# Mutating a minibinder against a bacterial DUF5615 domain-containing protein

Target sequence: MQFLTDQDVYQSTINYLKNLGHNVIRAKDIGFERASDNEILQRAAKDQRILITRDKDFGALTFVTHINSSGIILLRIAPDTLNSVHEELSRFLNEHSNDNFKNCFIVIEPGRHRIRTSR

Starting binder: MVKLQKSLLKFADEVVVTEEYANGKKTIIISLRRNGKIKSAEFTEKEDPISVLYDKGLISKKEFEELVKQ

Backbone model:
Amino acid sequence: MQFLTDQDVYQSTINYLKNLGHNVIRAKDIGFERASDNEILQRAAKDQRILITRDKDFGALTFVTHINSSGIILLRIAPDTLNSVHEELSRFLNEHSNDNFKNCFIVIEPGRHRIRTSR
Amino acid sequence: MVKLQKSLLKFADEVVVTEEYANGKKTIIISLRRNGKIKSAEFTEKEDPISVLYDKGLISKKEFEELVKQ
């Protein structure tokens, strides 16, 4: 899968996804280190990349901007939950490997995930 | 679920579907915004969503009958 991570995603998460064979680009890799959330969301949508973030406010941003996202994954992750959240992220991606996440907001937590679709 | 979500937009200003996956189980929550008010109903995969929406008062009897005709 194709991912864009915002500035706050842990390097361990990026490495985890790359080790699973995913294509992961960081906001700083494309000159967006100081970009606004709106700019990051627009770029992810333009490049058809799933946005990965730790910032819950991205869920509301899609309503304000009317951007048709390729998906937003919110990681509710902390240093002491890295392994459990990474395992749940992998489970989510495996269970939905044939799905697209257009206009979905996904929350990954230790041992559970949620998929929100708004219309 | 996509078909139901689209059908509910005939009666509501916004329809939000949330699917939660935990402990090998799937829970579904449907939220409808109507006339500035938000009402939600939760159900499992074993439950009929149109029936739950009606039983919980999110849709009228007339709206229920229209949905089951589809």

Every structure and outcome here comes from computation, not from laboratory measurement.

## Step 1: V to A at position 17, E to D at position 20

On the binder's first strand, V17 makes a backbone hydrogen bond with target T117, while E20 forms a salt bridge with target R112 and touches R114. Do shorter side chains matter?

Result: Predicted binding is essentially unchanged, so the starting design remains the template, the best design so far. These contacts survive, probably because backbone bonding needs no valine and aspartate keeps the negative charge.

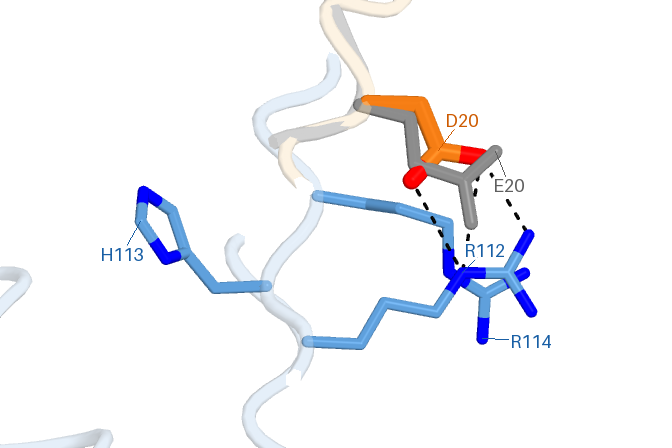
E to D at position 20, with the old side chain gray, the new one orange and target R112, H113 and R114 blue. Throughout, dashed lines are the polar contacts of just the one model drawn; the discussion ignores those that don't recur across predictions.

## Step 2: Q to S at position 5, E to R at position 19

Q5, in the binder's first helix, hydrogen-bonds to target T117 and R119. Binder E19 pairs backbones with target I115. What do serine and arginine do here?

Result: The variant is predicted to bind worse and is dropped. It has no reliable modelled placement, so lost hydrogen bonds and repulsion from the target's arginines are only possible explanations.

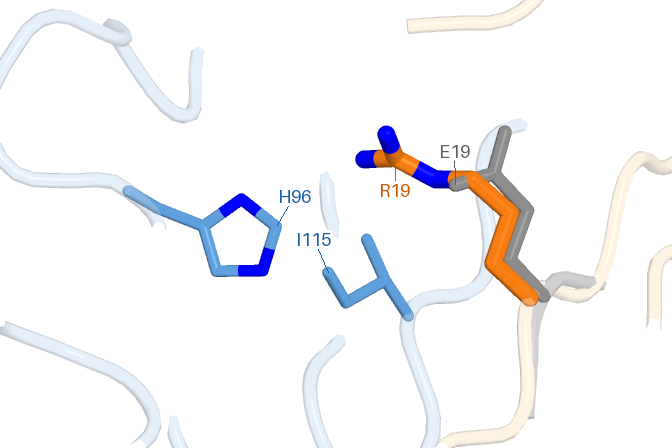
E to R at position 19, near target H96 and I115.

## Step 3: Q to M at position 5, T to D at position 18

Binder Q5 offers polar contacts to target T117 and R119, while strand residue T18 only grazes target R114 through R116. How do a nonpolar chain and an acid compare?

Result: Predicted binding is improved, making this the template. M5 lies against target T117, S118 and R119, and D18 forms a salt bridge with R116. Packing, charge pairing or both could be responsible.

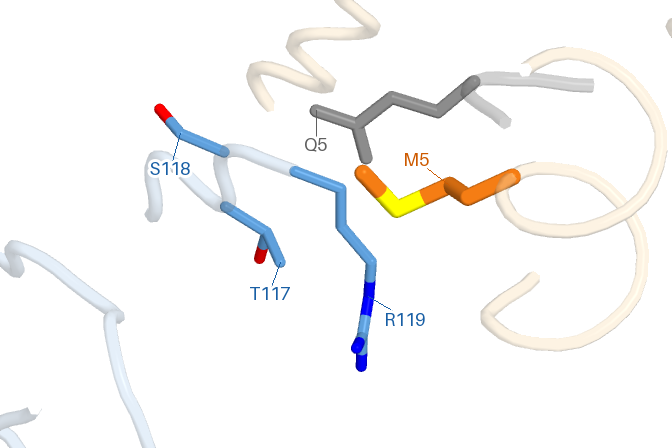
Q to M at position 5, beside target T117, S118 and R119.

## Step 4: E to I at position 20, Y to L at position 21

Binder E20 pairs with target R112, and its neighbor Y21 rests on target H113 and I115. Do branched hydrophobic residues suit this stretch?

Result: Predicted binding is reduced, and the template stays. I20 loses the salt bridge, and L21 no longer reaches I115. Either loss may outweigh a new bridge from binder D18 to target R114.

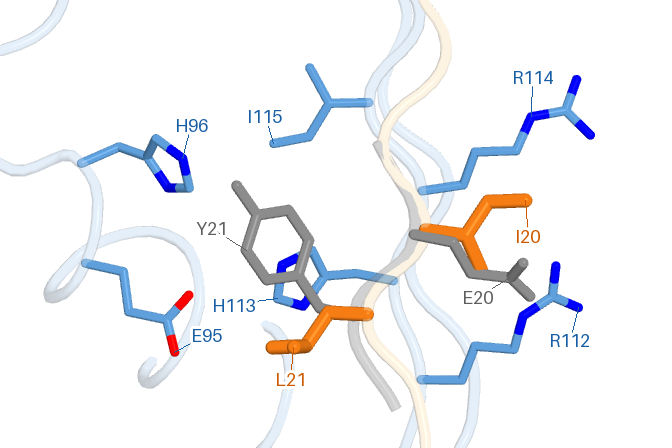
Y to L at position 21 and E to I at position 20, facing target R112 through I115.

## Step 5: K to D at position 6, L to A at position 9, A to Q at position 22

In the binder's first helix, K6 has no lasting partner and L9 touches target R119. Strand residue A22 skims target G111 and R112. What follows from changing all three?

Result: This design is predicted to bind better and becomes the template. A9 gives up its contact, but D6 forms a salt bridge with R119 and Q22 leans on R112. An acid plausibly suits the nearby arginine better than lysine, though no mutation is tested alone.

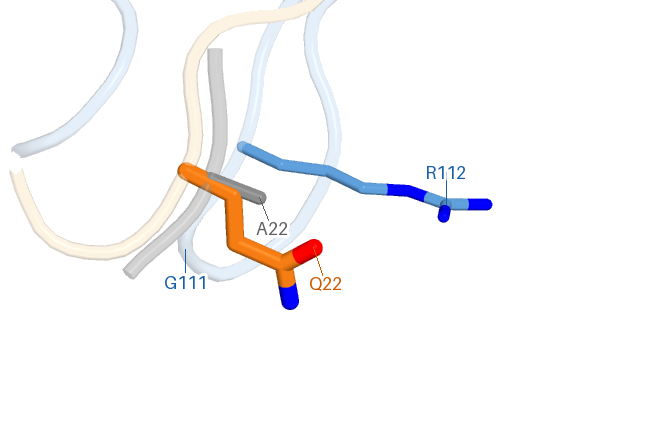
A to Q at position 22, beside target G111 and R112.

## Step 6: D to Q at position 6, V to T at position 15, Y to H at position 21

Binder D6 holds target R119 by charge, and V15 holds it through the backbone. Binder Y21 contacts target H96, H113 and I115. How do these polar replacements fare?

Result: Predicted binding is greatly reduced, and none is kept. The backbone bonds persist, but Q6 loses the salt bridge and H21 touches only H113, suggesting that strand pairing needs side-chain support.

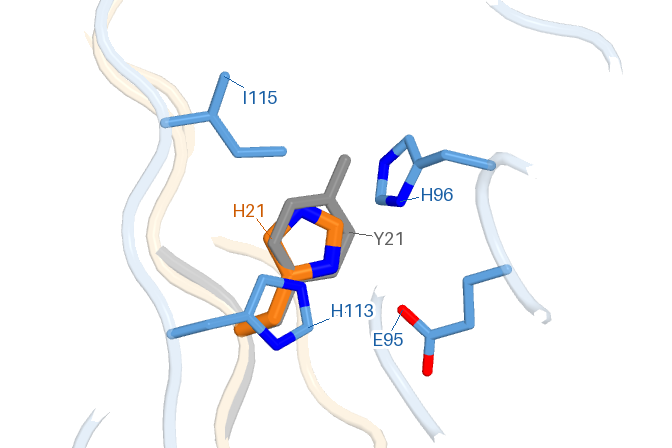
Y to H at position 21, among target E95, H96, H113 and I115.

## Step 7: V to I at position 2, D to I at position 18, E to I at position 19, Q to G at position 22

Binder V2 brushes target R119, while D18, E19 and Q22 engage target R116, I115 and R112, respectively. What does a less polar surface do?

Result: It is predicted to bind worse and is set aside. The binder shifts: I2 meets target H96, D99 and F101, and I19 pairs with target H113 instead. Losing the R116 salt bridge and binder V15's backbone bond probably costs more than the new packing returns.

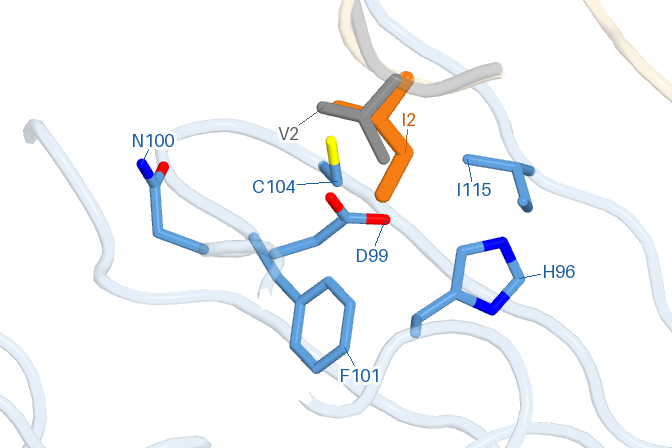
V to I at position 2, near target H96, D99 and F101, with the old binder overlaid on the new pose.

## Step 8: E to L at position 14, V to I at position 16

On the binder's strand, E14 hardly reaches target R119, and V16 sits against target R116. Does extra hydrocarbon make a difference?

Result: Predicted binding is improved, and both mutations join the template. L14 grazes target F63, and I16 still meets R116. A snugger nonpolar fit is possible, but the contacts change too little to say.

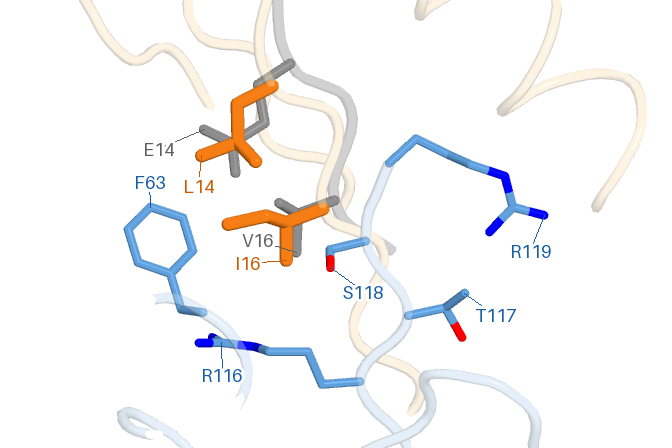
V to I at position 16 and E to L at position 14, near target F63, R116 and R119.

## Step 9: E to L at position 19, Y to F at position 21

Binder E19 bonds to the backbone of target I115, and Y21 lies over target H113 and I115. What happens without the acid and the hydroxyl?

Result: Predicted binding holds about level, so the template is unchanged. L19 keeps the backbone bond and F21 contacts target H96, H113 and I115, suggesting that the hydroxyl is dispensable.

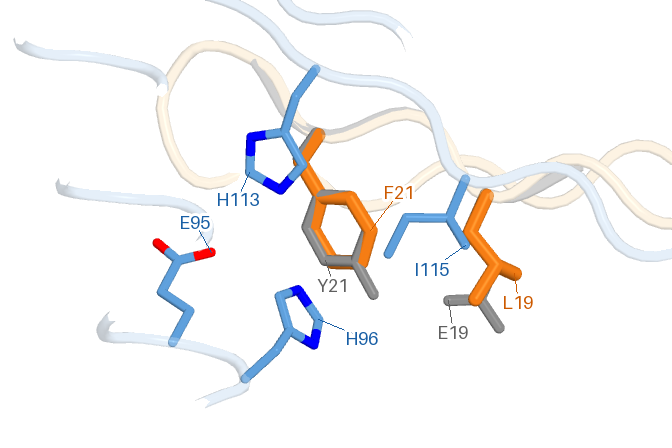
Y to F at position 21 and E to L at position 19, beside target H96, H113 and I115.

## Step 10: M to L at position 5, V to M at position 15

Binder M5 spans target T117 through R119, and V15 pairs with R119's backbone. Does it matter where the methionine sits?

Result: The variant is predicted to bind worse and is discarded. M15 adds contact with R119, but L5 loses T117 and S118. Branched leucine may lack the reach needed there.

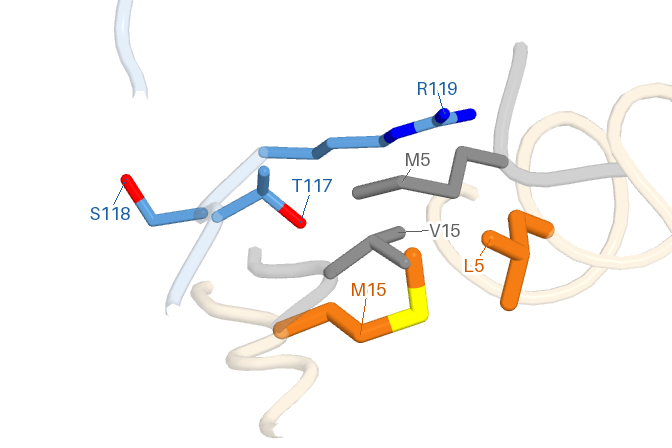
V to M at position 15 and M to L at position 5, around target T117 through R119.

## Step 11: D to Y at position 13, I to E at position 16, D to E at position 18

Binder D13 skims target R119. I16 and D18 both touch target R116, the latter through a salt bridge. How does rearranging the acids play out?

Result: Predicted binding is reduced, leaving the template in place. Y13 stays peripheral, while E16, E18 and E20 form bridges with target R116, R114 and R112. These contacts do not explain the decline, though isoleucine's preference for strands might matter.

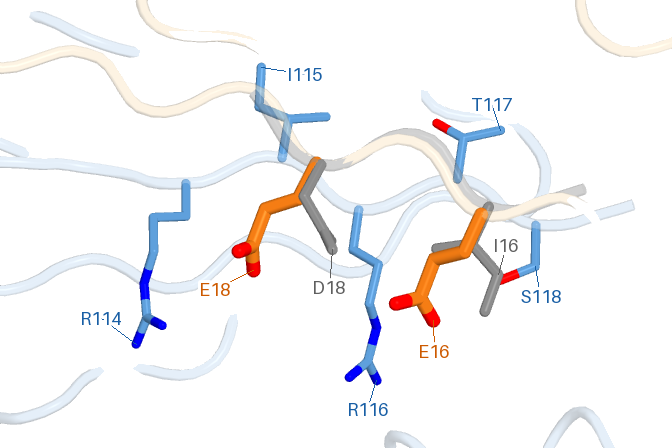
D to E at position 18 and I to E at position 16, along target R114 through S118.

## Step 12: L to A at position 14, I to V at position 16, E to Q at position 19, Q to E at position 22

Binder L14 brushes target F63, while I16, E19 and Q22 meet target R116, I115 and R112. What comes of trimming two side chains and moving a charge?

Result: This combination is predicted to bind worse and is not kept. E22 gains a salt bridge with R112, but A14 falls short of F63. Together with step 8, this hints that nonpolar bulk helps at position 14, 16 or both.

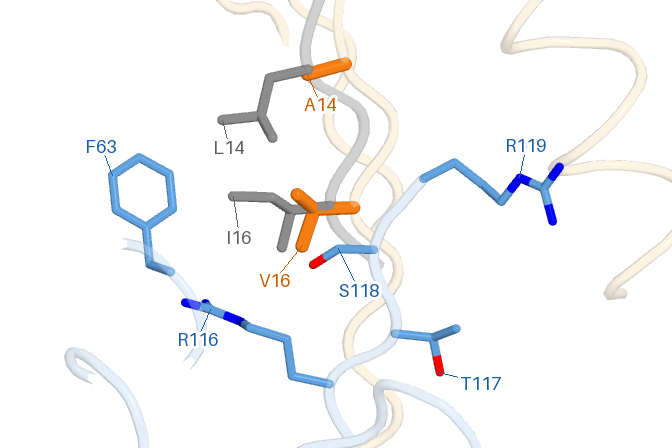
I to V at position 16 and L to A at position 14, near target F63, R116 and R119.

## Step 13: E to L at position 19, Y to F at position 21, E to R at position 42, F to M at position 43

Binder E19 and Y21 pair with target I115 and H113. E42 and F43, on the binder's third strand, have no stable target contact. Does mutating them alter step 9's answer?

Result: Predicted binding is improved, and all four enter the template. L19 and F21 behave as before, and binder E20 gains packing against target R112. The comparison implicates R42, M43 or both, but neither holds a target contact, so the effect is presumably indirect.

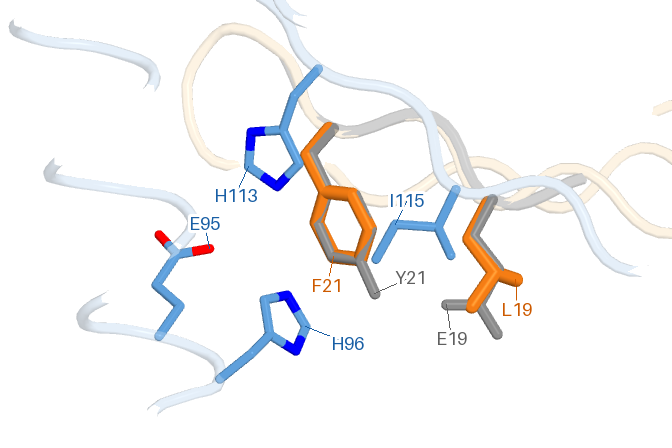
Y to F at position 21 and E to L at position 19, facing target H96, H113 and I115.

## Step 14: V to E at position 2, K to S at position 69

Binder V2 only grazes target R119, and K69 in the third helix has no steady target partner. Do the chain's ends matter?

Result: Predicted binding is about the same, and the template stands. Neither replacement gains a contact, which probably explains the indifference.

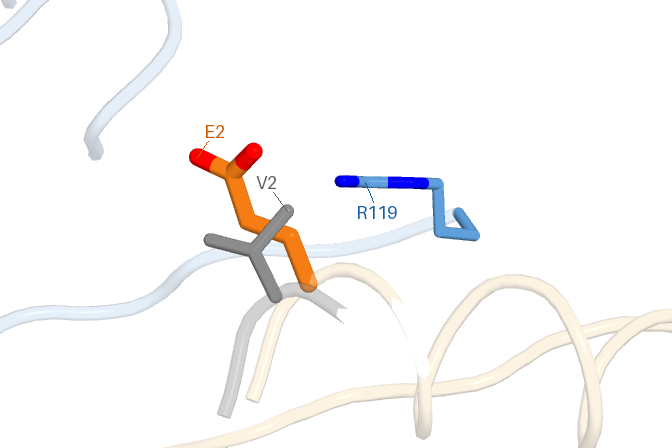
V to E at position 2, near target R119.

## Step 15: I to T at position 16, L to H at position 19, F to I at position 21, N to R at position 23

Binder I16 touches target R116, L19 pairs with target I115, and F21 covers target H96, H113 and I115. Binder loop residue N23 skims target G111. How does this reworking fare?

Result: It is predicted to bind far worse and is dropped. No dependable arrangement emerges, so the cause is uncertain, although losing the large ring echoes steps 4 and 6.

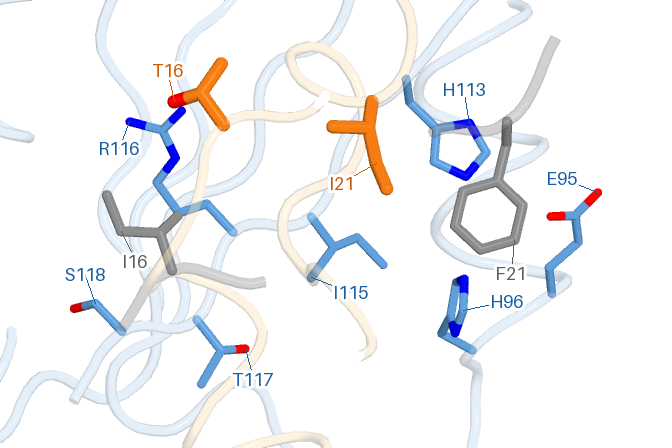
F to I at position 21 and I to T at position 16, overlaid on the earlier pose near target H96, H113, I115 and R116.

## Step 16: V to L at position 17, Q to M at position 22

Binder V17 bonds to the backbone of target T117, and Q22 leans on target R112. What changes with leucine and methionine?

Result: Predicted binding is effectively unchanged, and neither is adopted. Both contacts persist, apparently without depending on the exact side chain.

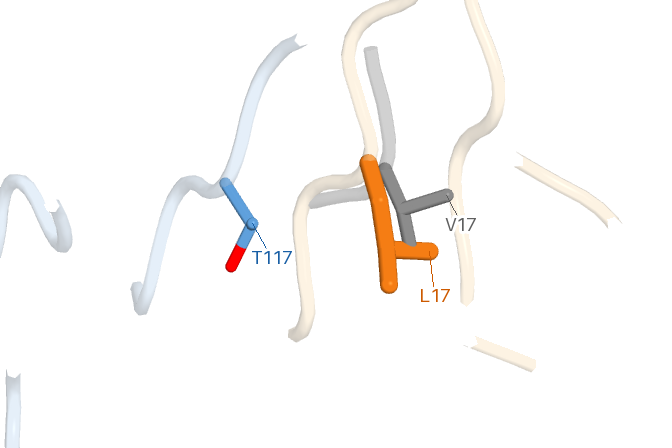
V to L at position 17, beside target T117.

## Step 17: V to A at position 15, I to V at position 16, E to K at position 20

Binder V15 and I16 meet target R119 and R116, while E20 forms a salt bridge with target R112. What do two smaller residues and a reversed charge bring?

Result: Predicted binding is sharply reduced, so the template stays. A15 and V16 keep their contacts, but K20 leaves R112 for R114. Repulsion between lysine and the arginines is a likely contributor.

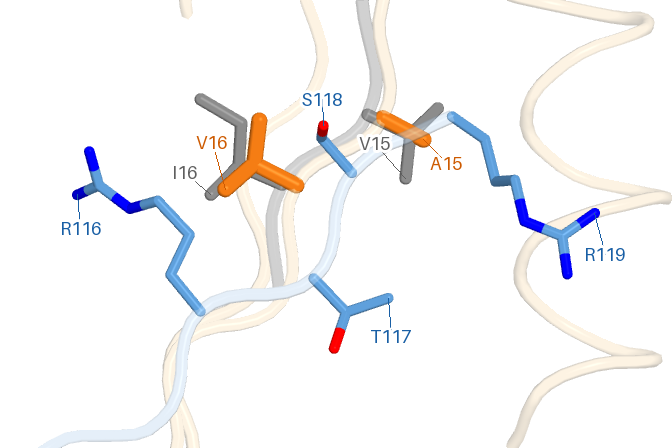
V to A at position 15 and I to V at position 16, along target R116 through R119.

## The final design

The best design comes from step 13 and also carries the mutations of steps 3, 5 and 8. It is predicted to bind far better than the start, with a confidently modelled interface.

Final binder: MVKLMDSLAKFADLVIVDLEFQNGKKTIIISLRRNGKIKSARMTEKEDPISVLYDKGLISKKEFEELVKQ

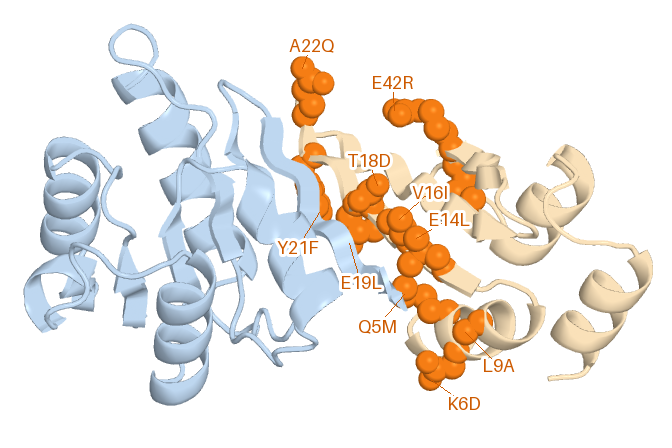
The final complex, with the target pale blue, the binder pale orange and side chains that differ from the start as orange spheres.

## What this target wants

The predictions favor a binder strand whose positions 15, 17, 19 and 21 pair backbones with target R119, T117, I115 and H113. Acids at binder positions 6, 18 and 20 complement target R119, R116 and R112.

They also favor flexible methionine at position 5, bulky nonpolar residues at 14 and 16, and phenylalanine or tyrosine at 21, against target H96, H113 and I115. Since the mutations come in groups, these preferences are inferences.

The patterns to avoid are a positive charge at position 20, a smaller or nonaromatic residue at 21, and extra salt bridges bought at the expense of nonpolar bulk.